Side-chain edits in a minibinder against a DUF3990 protein

The target was a DUF3990 domain-containing protein from Poribacteria bacterium.

Target sequence: MPWTNGPLILYHGTTDDAATAISKPSKAYPHGVDFDRCKPLKDFGRGFYLTTVLRQAESWADLKFKRHAKSRKAACSAVLRFKVDRDQLAPLLSLCFVTEGAGPNSDYWDFVDHCREGASTHLLQGDKNYDVVFGPVSLGRQQFVIKDADQVSFHTEAALKILPAPILHSQGTPTYKMEG

Starting minibinder sequence: MVDLEKLEKSKLYYNMSRKGKPSKIKKLTAENVKEFLETLVEIAKKPSKYNQRSVTFELTAMIPFLEDPDELIKLFKKDREKAIEKMKEIIKEL

All structures and binding outcomes here were computed rather than measured.

The first step made M1->I in the starting design, the initial template. This binder loop methionine rested against target W3. The edit did not alter predicted binding, and the template stayed. Isoleucine met the same tryptophan, so either hydrophobic side chain apparently served.

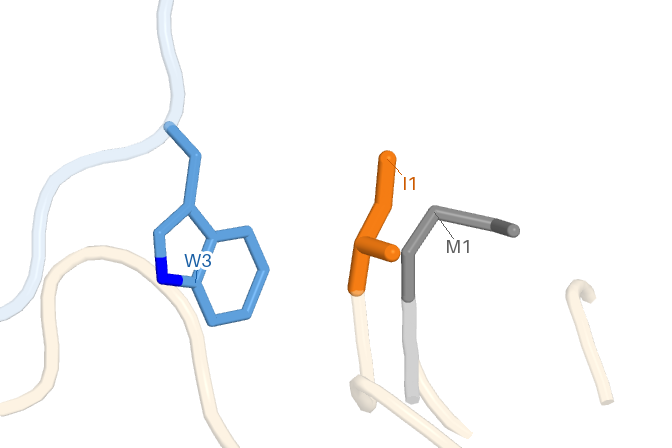
M1->I beside target W3, with the old side chain gray, the new one orange and target residues blue. Dashes in these pictures mark polar contacts in a single prediction; a bond that most other predictions lack is treated as absent in the text.

Next came Y14->V in the binder's strand and I73->Y in helix 4. The tyrosine had grazed target L95 and C96, and the isoleucine target R86. The pair was expected to leave binding as it was, and was not kept. Valine grazed the same residues and the new tyrosine just reached target T52, suggesting that both positions were peripheral.

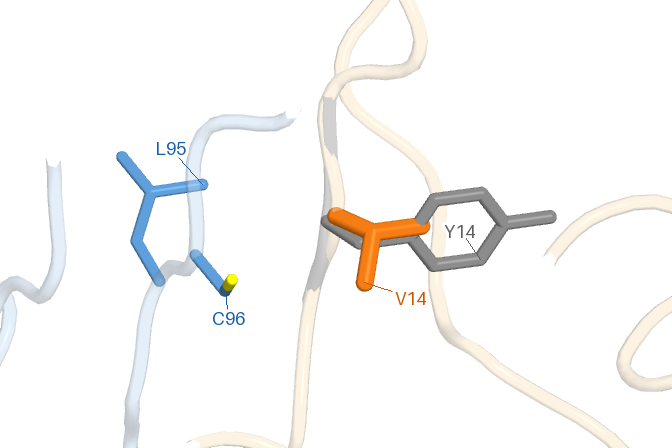
Y14->V with target L95 and C96.

R18->K and K21->Q changed a binder loop, where R18 brushed target E100 and K21 had no steady partner. Modelled interaction with the target was unaffected, and the template stood. K18 kept the positive charge near target E100, and both new residues only skimmed target N105, probably too lightly to matter.

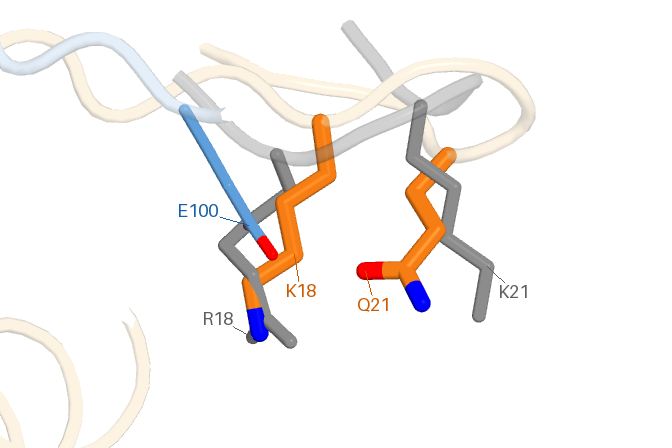
R18->K and K21->Q near target E100.

F57->R in helix 3 came with D68->A in the following loop. The phenylalanine had no consistent contact, and the aspartate lay just within reach of target T4 and N5. This binder was a stronger predicted hit and became the template. R57 hydrogen-bonded to the backbone of target F97 and lay along F134, G135 and P136, while A68 brushed target W3 and N5. Binder K46 also gained a salt bridge to target E100. Arginine's long stem and polar tip plausibly suited that surface, though this step did not separate the edits.

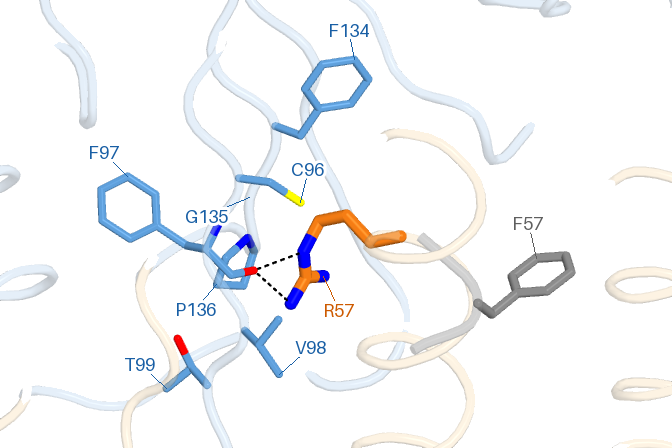
F57->R among target F97, F134, G135 and P136, with the old binder laid onto the new pose.

I63->V shortened a helix 3 residue that touched target N5 and R86 and hydrogen-bonded to N5 through its backbone. Predicted engagement intensified greatly, and the edit was carried forward. Valine kept only the R86 contact, while binder K49 met target K147, binder S17 regained target P104, and binder Y50 traded target T99 and E100 for A102. A smaller side chain may have let the helix settle differently.

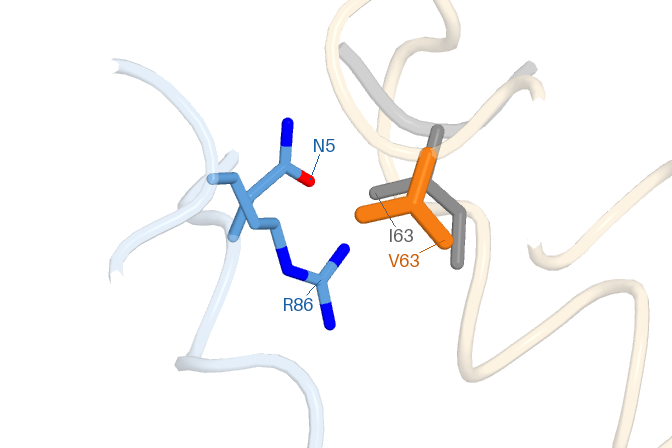
I63->V with target N5 and R86.

V63->A trimmed the same position, then against target R86, and A68->D restored aspartate where the binder backbone bonded to target N5. Together they boosted predicted binding, giving a new template. A63 held R86 and recovered the backbone bond to N5, which D68 now scarcely reached. This fitted a preference for a small residue at binder position 63, although either edit could have contributed.

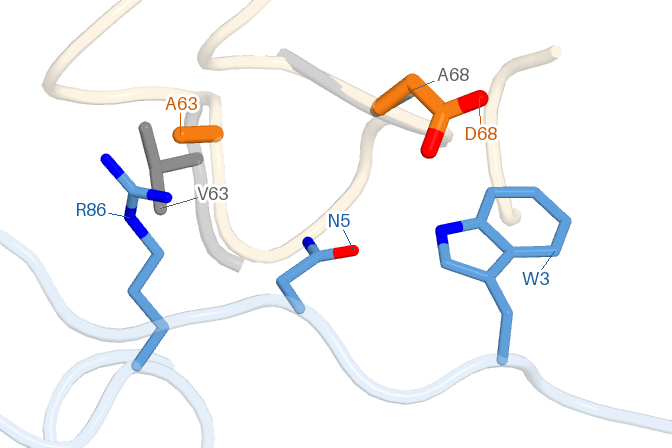
V63->A and A68->D with target W3, N5 and R86.

D3->L replaced a loop residue lying against target W3, and R53->A removed a helix 3 arginine salt-bridged to target D150. The pair was expected to weaken binding severely and was dropped. The binder could not be placed reliably. Losing the charge pair was a plausible cause, but its effect could not be separated from the loop edit.

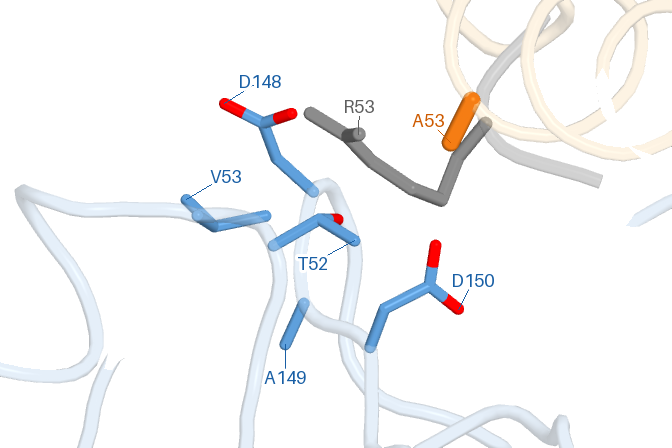
R53->A near target D148, A149 and D150, laid onto the template's pose.

R57->P replaced the arginine that spanned target C96, F134, G135 and P136, bonded to the F97 backbone and paired with D150. Interaction was predicted to be disfavoured, so arginine stayed. Proline still touched target G135, P136 and D150, but made neither the hydrogen bond nor the salt bridge. Those losses probably mattered, and proline may also have strained helix 3.

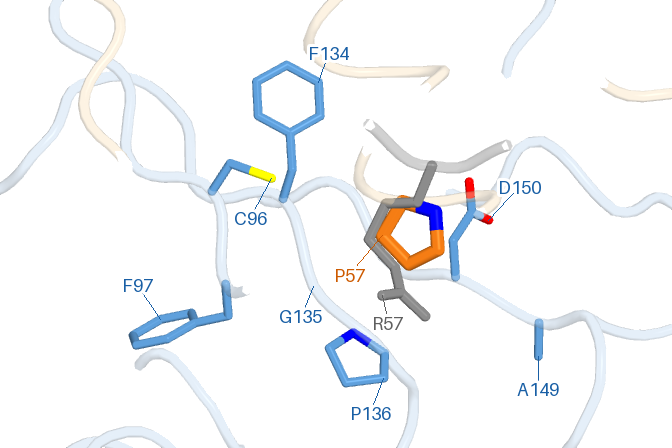
R57->P with target F97, F134, G135, P136 and D150.

K6->H altered a helix 1 lysine salt-bridged to target D87, and L66->F a loop leucine whose backbone bonded to target W3 and N5. Computed engagement faded sharply, and neither edit was kept. No dependable pose emerged. Mostly neutral histidine would replace lysine's charge poorly, and phenylalanine might have crowded the loop.

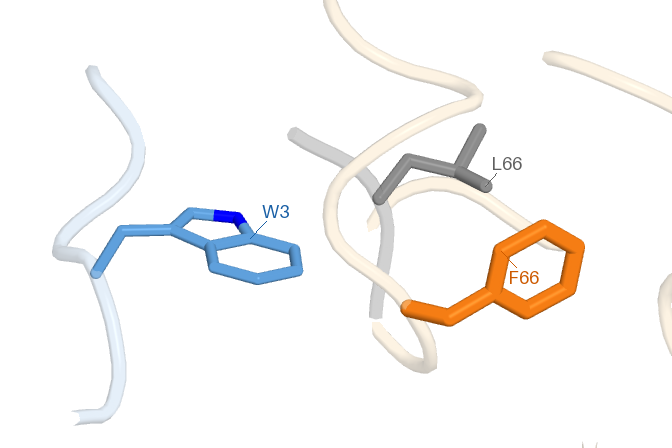
L66->F beside target W3, laid onto the template's pose.

V2->F and R18->L changed loop residues that, respectively, grazed target W3 and by now formed a salt bridge with target E100. In this binder, the edits greatly reduced predicted binding and were discarded. With no trustworthy complex to inspect, the lost charge pair was only a candidate explanation, alongside the added bulk near the binder's N-terminus.

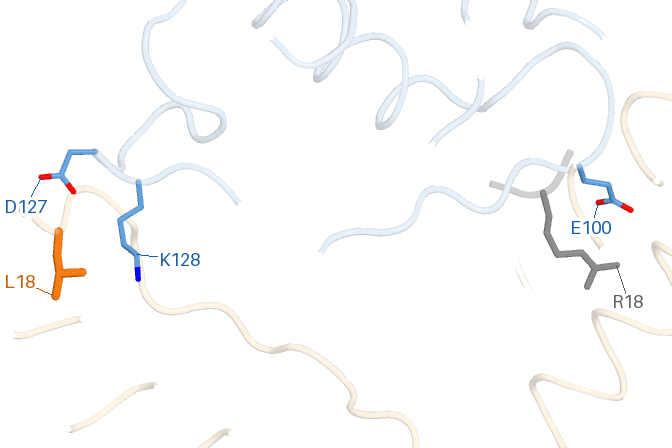
R18->L with target E100, D127 and K128, laid onto the template's pose.

A61->L enlarged a helix 3 alanine nestled against target C96 and F134. It was expected to weaken binding substantially, and alanine was retained. Leucine reached the same residues, but binder R57 lost its packing against target D150 and binder L66 its backbone bond to target N5. The space was probably too tight to take leucine without displacing its neighbours.

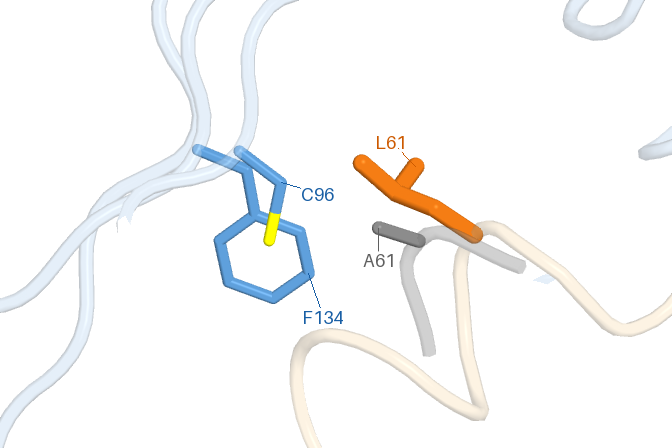
A61->L against target C96 and F134.

R57->N shortened the side chain reaching target F97, F134 and D150, while L66->Y changed the residue whose backbone held target W3 and N5. Under this variant, modelled interaction was heavily disfavoured, and the template stood. The binder's placement was uncertain. Asparagine lacked arginine's reach and charge, but an aromatic ring at binder position 66 could also have been responsible.

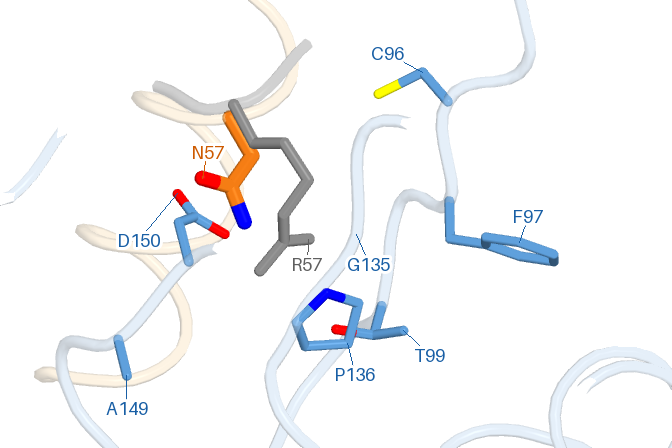
R57->N near target F97, G135, P136 and D150, laid onto the template's pose.

N15->D was paired with E67->Y. The strand asparagine made backbone bonds with target C96 and V98 and leaned on F97, and the loop glutamate lay against target W3. This binder was a comparable predicted hit and did not replace the template. Those contacts survived, although D15 brought a like charge close to target D107. The strand pairing, being a backbone affair, apparently tolerated a side chain of similar size.

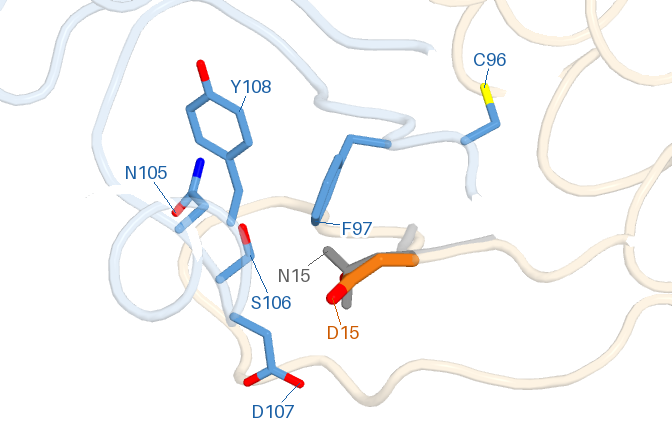
N15->D with target C96, F97 and D107.

N51->G in helix 3 removed a side chain bonded to the backbone of target G101, and D70->A in helix 4 removed one salt-bridged to target R86. Predicted engagement fell steeply, and the pair was set aside. G51 only skimmed target K147 and D148, A70 had no stable partner, and binder K49 and Y50 came away from target K147. Either lost polar contact, or glycine loosening the helix, could have accounted for it.

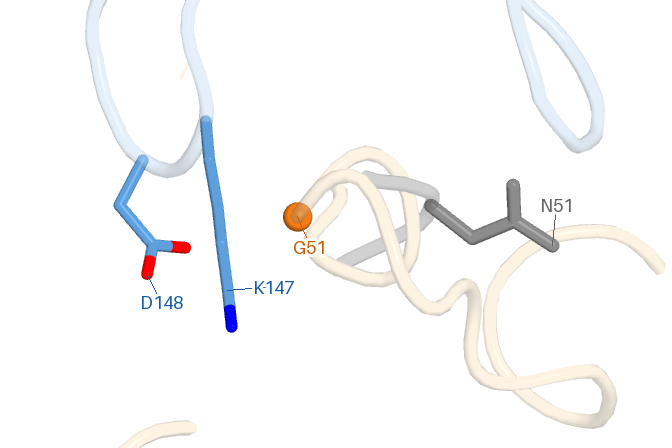
N51->G near target K147 and D148, with the old binder laid onto the new pose.

N15->W put a large ring on the strand residue that paired with target C96 and V98 and touched F97. The edit drastically reduced predicted binding and was not kept. No convincing pose was found. Since aspartate had been tolerated here, the likely problem was bulk obstructing the strand pairing.

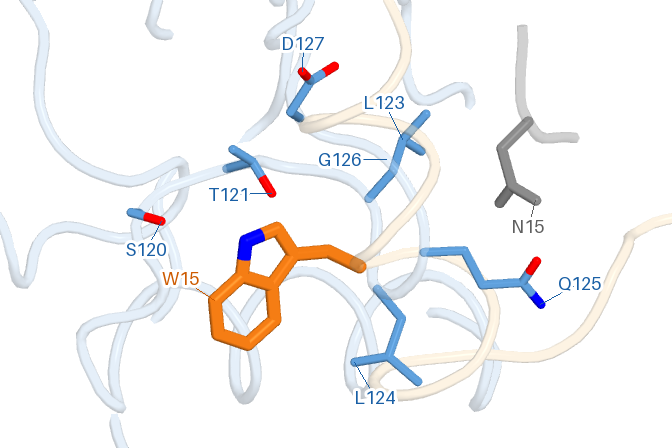
N15->W laid onto the template's pose, with target residues including L123, L124 and Q125.

K11->Y changed a loop residue that rested on target L93 and paired with the S94 backbone, and P69->L changed a helix 4 proline against target N5. They were expected to weaken binding greatly and were dropped. The pose shifted, leaving neither new residue in steady contact. The approach to the binder's strand or the start of helix 4 may have been disturbed.

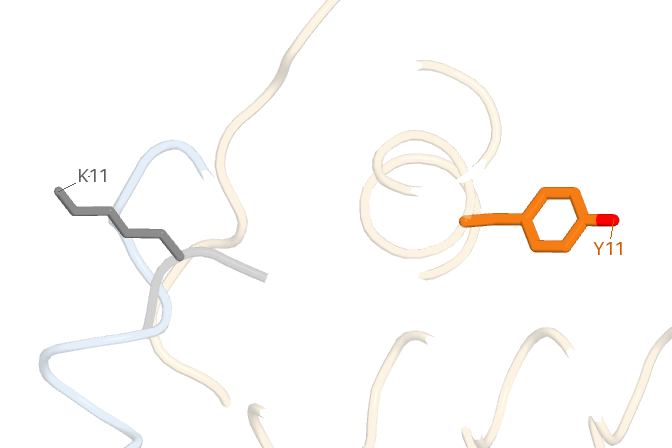
K11->Y, with the old binder laid onto the new pose and no target residue close enough to draw.

K19->R in a loop and I43->E in helix 2 both lay by target E100, which the lysine brushed and the isoleucine pressed against. Computed interaction was essentially unaffected, so the template stayed. R19 had no lasting contact, and E43 remained against target E100 despite their like charges. Binder Y14 gained contacts while Y13 lost some, but the contacts did not clearly explain the tolerance.

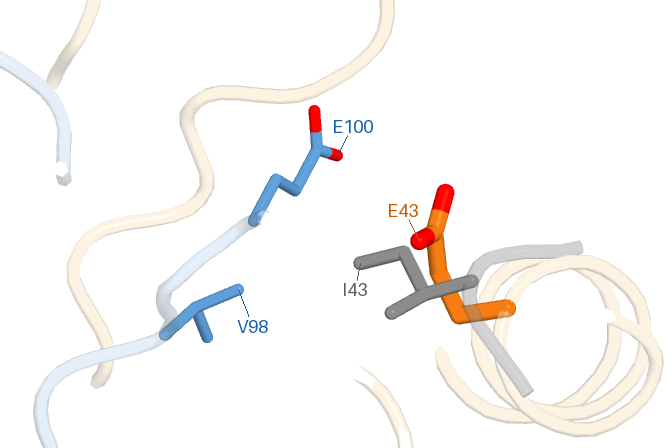
I43->E with target V98 and E100.

R57->F replaced the arginine bonded to target F97 and D150, and L66->I the leucine whose backbone bonded to target W3 and N5. This binder was a weaker predicted hit than the template and was not adopted. Phenylalanine lay against target T52, F134, G135, D150 and V152 without arginine's polar bonds, and I66 merely grazed target W3 and N5. Packing apparently did not make up for the bonds lost at one or both sites.

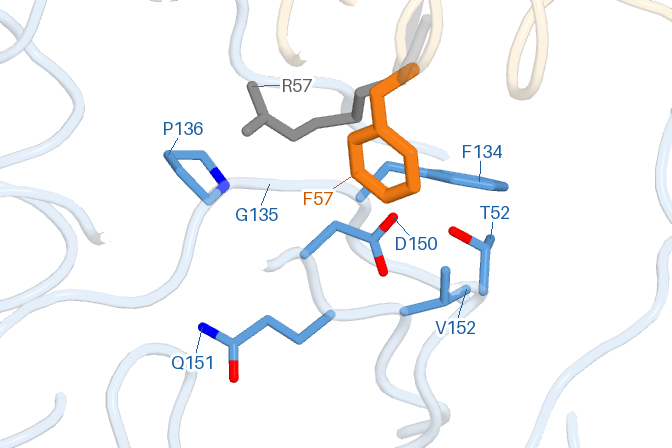
R57->F among target T52, F134, G135, D150 and V152.

The best design overall came from the sixth step. It differed from the start only by F57->R and I63->A, binder D68 having been restored, and was predicted to bind far better, with a confidently modelled interface.

Final sequence: MVDLEKLEKSKLYYNMSRKGKPSKIKKLTAENVKEFLETLVEIAKKPSKYNQRSVTRELTAMAPFLEDPDELIKLFKKDREKAIEKMKEIIKEL

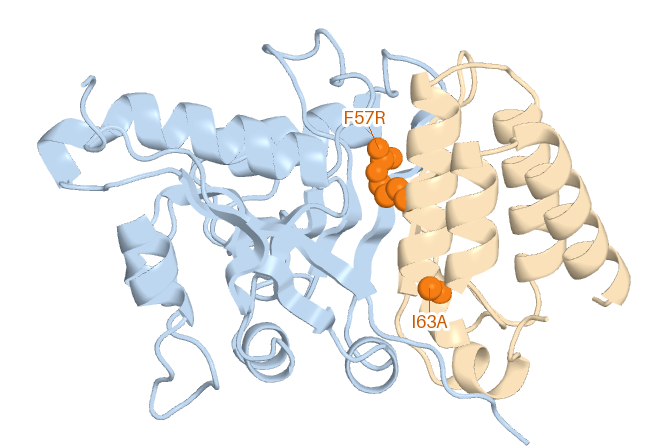
The whole final complex, with the target pale blue, the binder pale orange and side chains that differ from the start as orange spheres.

The predictions favoured a binder whose residues 11 to 17 paired, backbone to backbone, with the target strand from S94 to E100, with a compact side chain at binder position 15. Along helix 3, they favoured arginine at 57, reaching the target's F97 backbone and D150, alanine at 61 against target C96 and F134, and a small residue at 63 beside target R86. The clearest things to avoid were bulk at binder positions 15 and 61 and proline at 57.

On the less certain evidence of paired edits, they also favoured keeping the salt bridges from binder K6, R18, R53 and D70 to target D87, E100, D150 and R86, respectively. The same caution applied to retaining binder K11, N51 and P69, and to keeping leucine, rather than an aromatic or beta-branched residue, at binder position 66 beside target W3 and N5.